# A nanobody against a polyhydroxyalkanoic acid system protein

The target is a polyhydroxyalkanoic acid system protein from Gemmatimonadota.

Target sequence: MLIQEVVTDLEPREVVRRAKEFFTTNLSNQAAFVEEEGEGHVKFEIEAGEVLIGTSVRDGRTVVRASTSRLHGELSRFMMTIAPAAEEVRQSLPGPGTSGAG

Starting nanobody: QWQLVESGGGLVQAGGSLRLSCTASGFNVRRLVMGWYRQTAGNEREWVALIFGRGNTNYADSVKGRFTISRDNAKNTVYLQMNSLKPEDTAVYYCTAYDFGSPEGAQEYWGQGTPVTVSS

Folding the sequences together gives this model.
Amino acid sequence: MLIQEVVTDLEPREVVRRAKEFFTTNLSNQAAFVEEEGEGHVKFEIEAGEVLIGTSVRDGRTVVRASTSRLHGELSRFMMTIAPAAEEVRQSLPGPGTSGAG
Amino acid sequence: QWQLVESGGGLVQAGGSLRLSCTASGFNVRRLVMGWYRQTAGNEREWVALIFGRGNTNYADSVKGRFTISRDNAKNTVYLQMNSLKPEDTAVYYCTAYDFGSPEGAQEYWGQGTPVTVSS
């Protein structure tokens, strides 16, 4: 998946906090470092790549969208940790009239 | 104000090549995740390729080995080199910019699109 998406009941700030915990304690053979962050987004630097996580609020719920150049499996695992039982991690559809509308 | 302007689309025979260009104004392409998506006649939309701020790239499986995304920061321009084109590549191609850290929340931007038709 080029851009992963999940709806969560967590607030944007809590999503960022959990992402920092997950990626900076890296359970694989490689650590990630926070390169940039804000109230509802974070960018991690990894060897030869990056992980980007952003949030939007829609209809009172948090939509989390994320992408990585290299840690696809790890990102999917993180996204599943924040998904409530009724929600699934899916590929974000590009363009207007979807979760990607700007 | 921002703008994304695509060019380079057209009619090409199967096996041929095209190079799409996307020039941005109003934001810096090196700070955002840039990319391309396409929409077919059946209104299916799919991601094609992404280029990250550090130059790393990702591709949809359907285009790996045939398409190459690149960026020229000095010209604020992103390219999609499309080789070994197939009729199933026929679509309108949209340049996109993705700002994961916008103050209004994650934002996606796209241009007007450039049509590509691949005939057999």

All structures and binding effects described here are computed rather than measured.

## CDR3 and CDR2 along the target's strands

Is the A106Y variant predicted to bind the target more strongly than the starting nanobody?

Result: Yes, it appears to bind more strongly. In CDR3, A106 (numbered sequentially along the chain) rests against target G54 and shares a backbone hydrogen bond with target T55. Tyrosine keeps that bond and leans on target R65 instead, so its longer reach probably helps. This variant becomes the parent sequence, the best design so far and the basis for comparison.

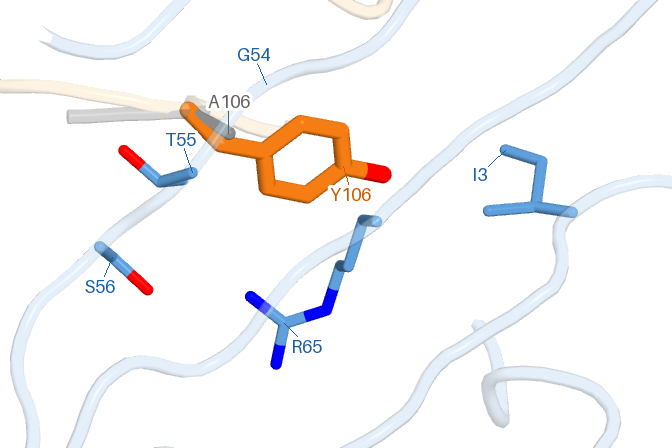
A106Y near target G54, T55 and R65, with the old side chain gray, the new one orange and target residues blue. Here and below, any dashes link polar atoms that lie close in one sampled model; the text counts only contacts that most of the models share.

True or false: the F52Y+G101L variant is predicted to bind less tightly than the parent sequence.

Result: False; it is predicted to bind more tightly. In CDR2, tyrosine preserves the ring's contacts with target E50, L52 and S67 to S69, and adds hydrogen bonds to target S67 and the T68 backbone. In CDR3, glycine only grazes target H41, whereas leucine lies against target H41, K43 and L52, its backbone hydrogen bonding to that histidine. Either swap could supply the gain, and both are carried forward.

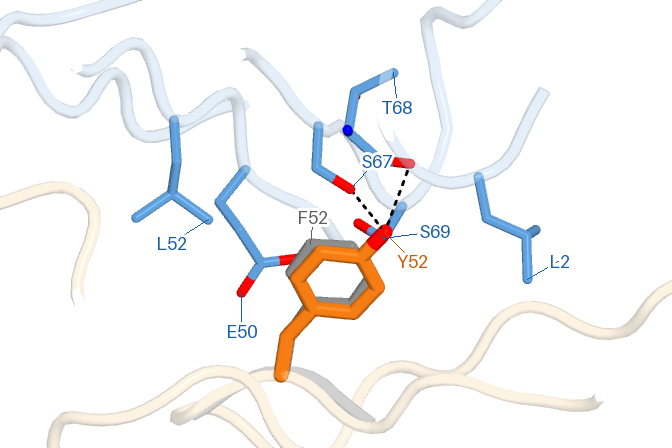
F52Y beside target E50, L52, S67, T68 and S69.

What does T96Y do to predicted affinity for the target?

Result: It reduces it. The CDR3 threonine has no stable target contact, while tyrosine reaches target P94. The added contact does not explain the loss, though a bulky ring might crowd its neighbors. T96 stays.

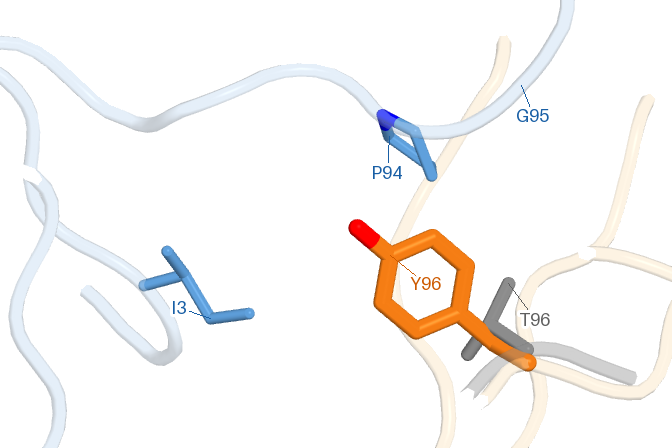
T96Y with target I3, P94 and G95.

Is R54F+Y106F bad news for predicted binding?

Result: No, it is neither good nor bad. CDR2 gives up the R54 salt bridge to target E45 for a ring that hardly meets the target. At binder position 106, phenylalanine keeps the contacts with target T55 and R65, suggesting that the hydroxyl is dispensable, although the swaps could offset each other. Neither is kept.

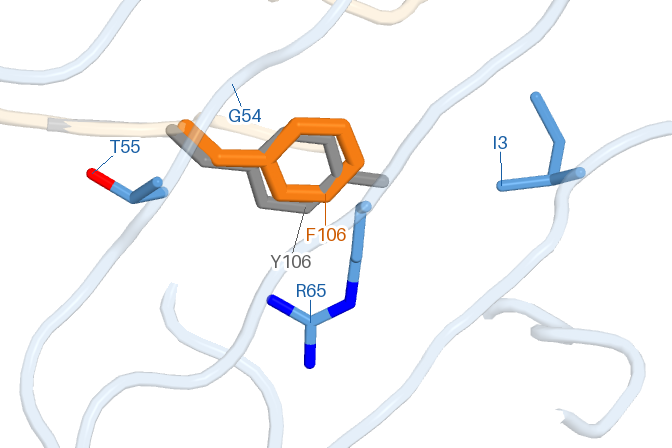
Y106F beside target G54, T55 and R65.

Is the Y106I variant predicted to bind more strongly than the parent sequence?

Result: No, it appears comparable. Isoleucine retains the backbone bond to target T55 and nestles against target G54, T55 and R65. Tyrosine, phenylalanine and isoleucine all reach that arginine, unlike alanine, so reach seems to matter more than aromaticity. Y106 remains.

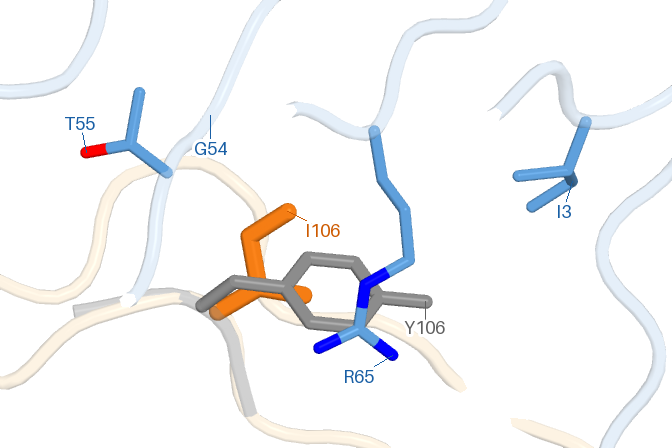
Y106I with target G54, T55 and R65.

## CDR1 and the hydrophobic contacts

True or false: R31N is expected to loosen binding.

Result: True, the variant is expected to bind less tightly. R31 in CDR1 forms a salt bridge with target E36. Asparagine, shorter and uncharged, finds no lasting partner, so the missing charge pair is the likely cause. R31 is retained.

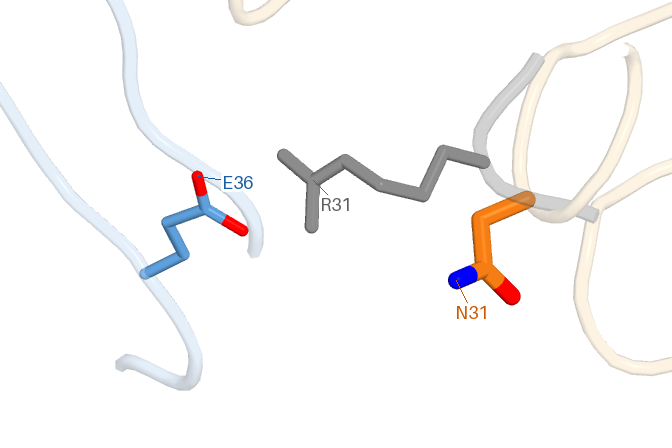
R31N and target E36.

How does F100M affect computed affinity?

Result: It lowers it. F100 in CDR3 covers target I3, L52, R65, A66 and S67. Methionine keeps these contacts except the one with target I3. A broad, rigid ring probably fills this patch better than a flexible chain, and the parent sequence keeps it.

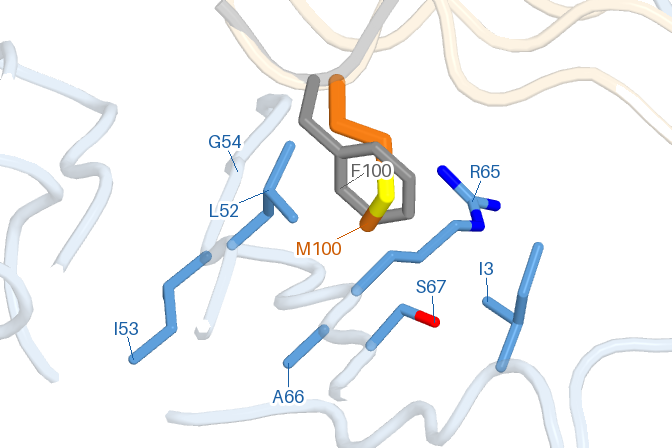
F100M among target I3, L52, R65, A66 and S67.

Does R31L+L50Y spell trouble for predicted binding?

Result: Yes, predicted binding is far weaker. Leucine cannot replace the R31 salt bridge to target E36, although binder R30 picks up that partner. In CDR2, tyrosine touches target L2 and I3 as L50 does, but framework W47 loses contact with target I3 and Q91. The larger ring may disturb this cluster, but its effect cannot be separated from that of R31L. Both swaps are dropped.

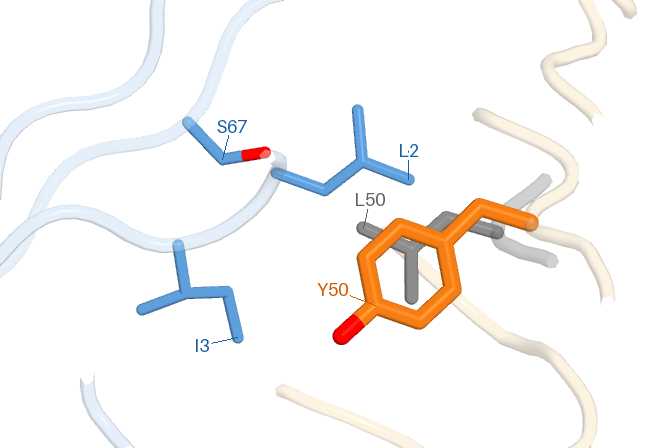
L50Y beside target L2, I3 and S67.

## Around the CDR loops

Is the G105L variant predicted to bind more strongly?

Result: No, it appears to bind more weakly. The CDR3 glycine merely brushes target T55. Leucine contacts target T55 and S56, while binder N58 loses its hydrogen bond to target H72. The loop may depend on backbone shapes that glycine adopts easily, though the contacts do not settle this. G105 stays.

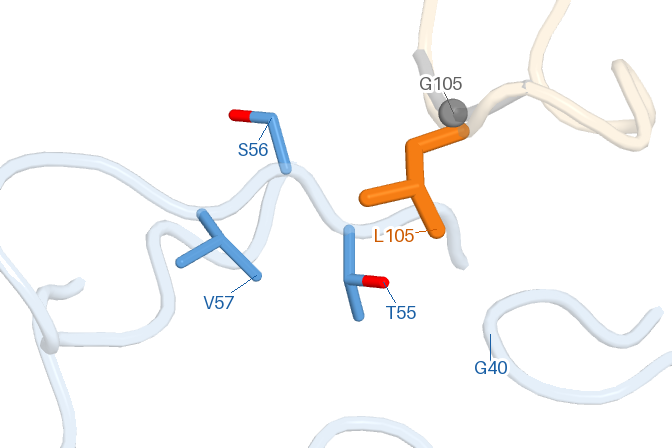
G105L near target T55, S56 and V57.

True or false: N56W+Y98M is modelled to bind less tightly than the parent sequence.

Result: False; modelled binding is roughly equal. In CDR2, N56 hydrogen bonds to target E50 and touches target S69. Tryptophan trades the bond for broader contact across target A48, G49, E50 and S69. In CDR3, methionine meets target I3 as tyrosine does. The extra surface may balance the lost bond, and neither swap is adopted.

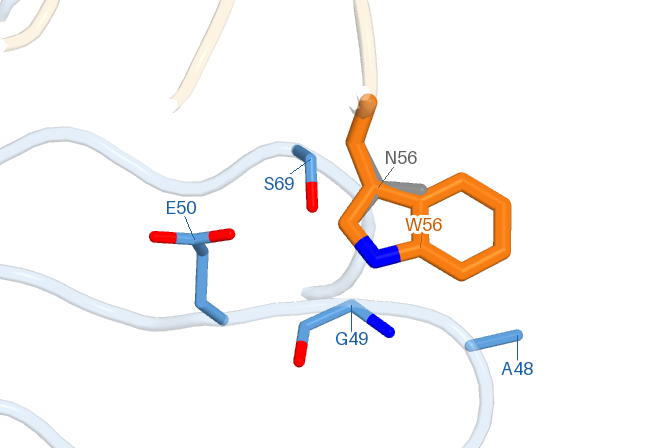
N56W with target A48, G49, E50 and S69.

What happens to predicted affinity with N58G+L101F?

Result: It falls. Glycine removes the hydrogen bonds from N58 in CDR2 to target H72 and the T68 backbone, along with most of its contact with target L2. Phenylalanine still meets target H41, K43 and L52, but lacks leucine's backbone bond to the histidine. Either loss could be responsible, and the parent sequence is unchanged.

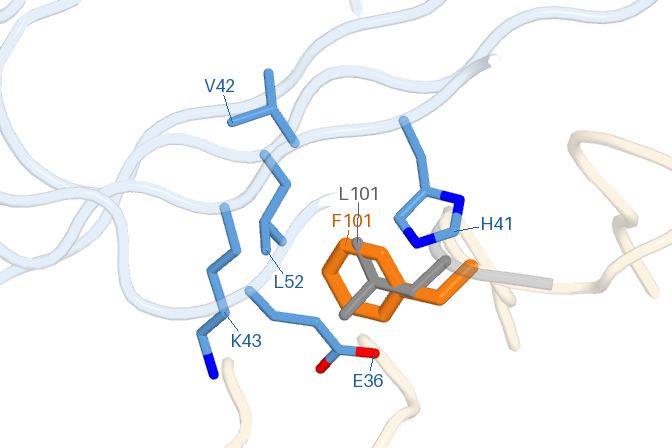
L101F beside target H41, K43 and L52.

Is R31P bad news for computed binding?

Result: Yes, it is. Proline loses the salt bridge to target E36 and offers no steady contact in return. It may also constrain CDR1, but asparagine fares poorly here too, so the lost charge pair is the simpler inference. R31 stays.

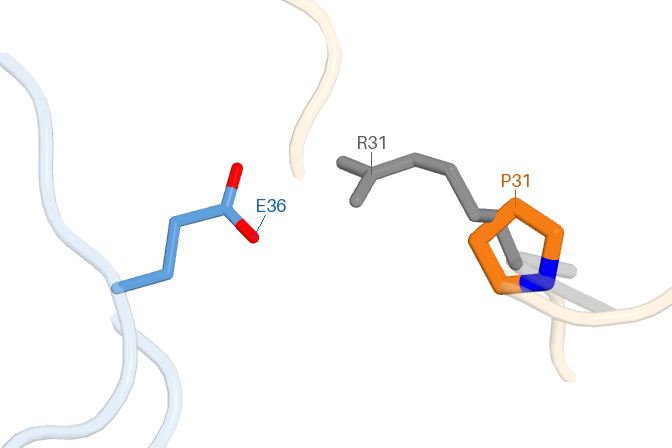
R31P and target E36.

Is the L101H+G105H variant predicted to bind more strongly?

Result: No, it appears to bind far more weakly. Binder H101 still holds target H41 and gains a hydrogen bond to target E36, but gives up leucine's contacts with target K43 and L52. Binder H105 loses even glycine's light touch on target T55. The salt bridge from binder R31 to target E36 disappears, as does the backbone bond from binder Y106 to target T55. Together the swaps seem to unsettle CDR3 and its surroundings, and neither is kept.

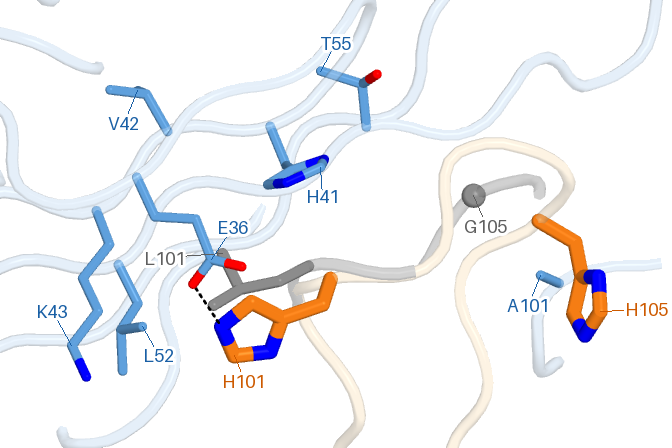
L101H+G105H with target E36, H41, K43, L52 and T55.

## Facing the target's N- and C-terminal segments

True or false: the Y98D variant is predicted to bind less tightly.

Result: False; it is predicted to bind more tightly. The CDR3 tyrosine sits against target I3, whereas aspartate scarcely reaches it, so direct contacts do not explain the gain. Because Y98 touches target R65 in the starting complex, attraction to that positive charge is plausible, although no salt bridge appears. Y98D joins the parent sequence.

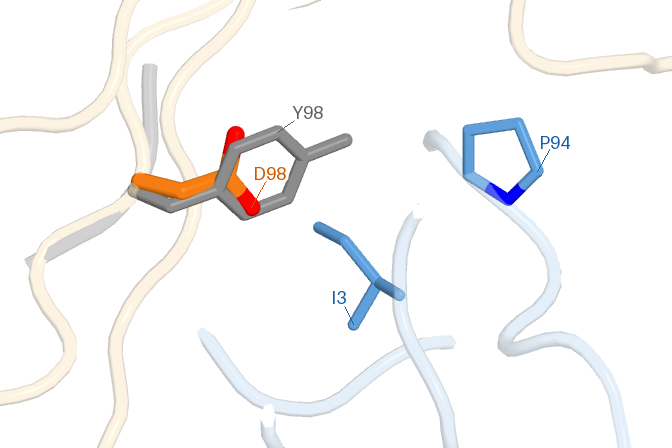
Y98D near target I3 and P94.

What does Y59W+Y109F do to expected affinity?

Result: It leaves it about the same. Before and after the swaps, position 59 in CDR2 only skims target L2, and position 109 in CDR3 only skims target A101. Both are probably too peripheral for an exchange of rings to matter. Neither swap is carried forward.

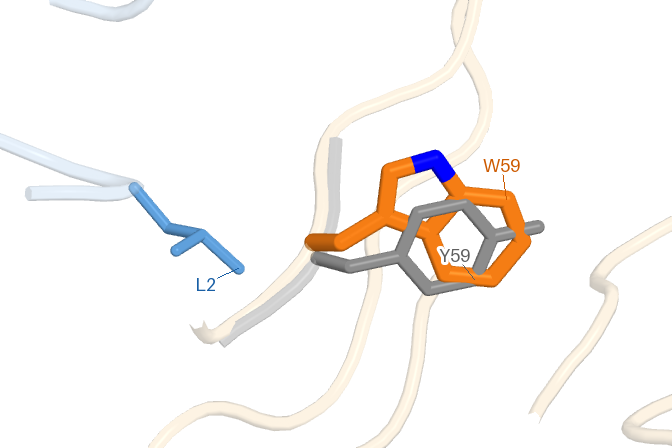
Y59W and target L2.

Would D98K be bad news for predicted binding?

Result: Yes, predicted binding is far weaker. Aspartate lightly touches target I3, but the lysine variant cannot be placed reliably on the target, so its contacts are unknown. Repulsion from target R65 would fit the pattern of acidic favored, neutral tolerated and basic disfavored, but this remains an inference. D98 stays.

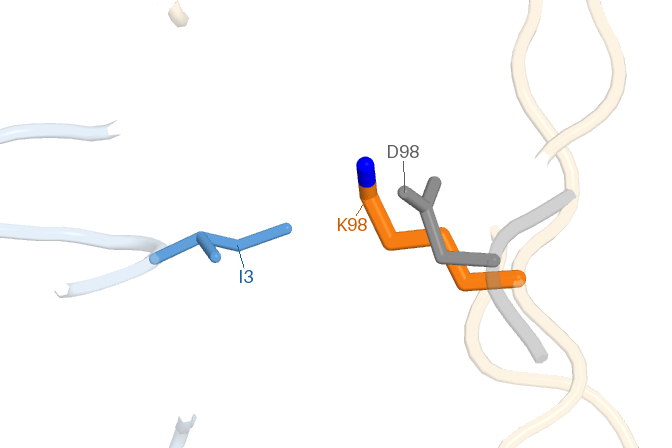
D98K near target I3, with the variant laid onto the parent sequence's pose.

## What the target wants from a binder

The best variant overall is F52Y+Y98D+G101L+A106Y. It is predicted to bind far better than the starting nanobody, with a confidently modelled interface.

Final sequence: QWQLVESGGGLVQAGGSLRLSCTASGFNVRRLVMGWYRQTAGNEREWVALIYGRGNTNYADSVKGRFTISRDNAKNTVYLQMNSLKPEDTAVYYCTADDFLSPEGYQEYWGQGTPVTVSS

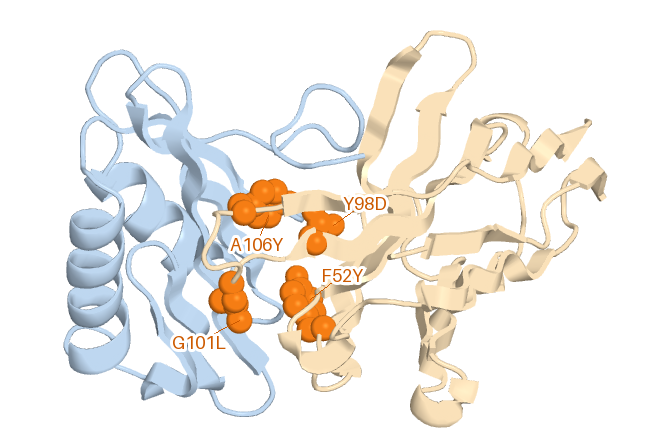
The whole final complex, with the target pale blue, the binder pale orange and side chains that differ from the start as orange spheres.

The predictions favor a binder that covers the strands around target L52 with aromatic and aliphatic side chains. That means phenylalanine at binder position 100, together with Y52 and L101, whose benefit is seen as a pair. Binder position 106 does well with a side chain large enough to reach target R65 while its backbone bonds to target T55.

Around this patch, they favor arginine at binder position 31 to pair with target E36, aspartate at 98, and probably the hydrogen-bonding asparagine at 58. Binder W47 and L50 cover target L2 and I3, while framework Y37, R45, W47 and W110 hold the target's tail around P94 and G95, though no swap tests these framework residues.

Binder positions 54, 56, 59 and 109 appear tolerant in the pairs tried. The predictions argue against losing R31, putting lysine at 98 or adding bulk at 96 or 105, and they suggest caution with tyrosine at 50 or a ring at 101.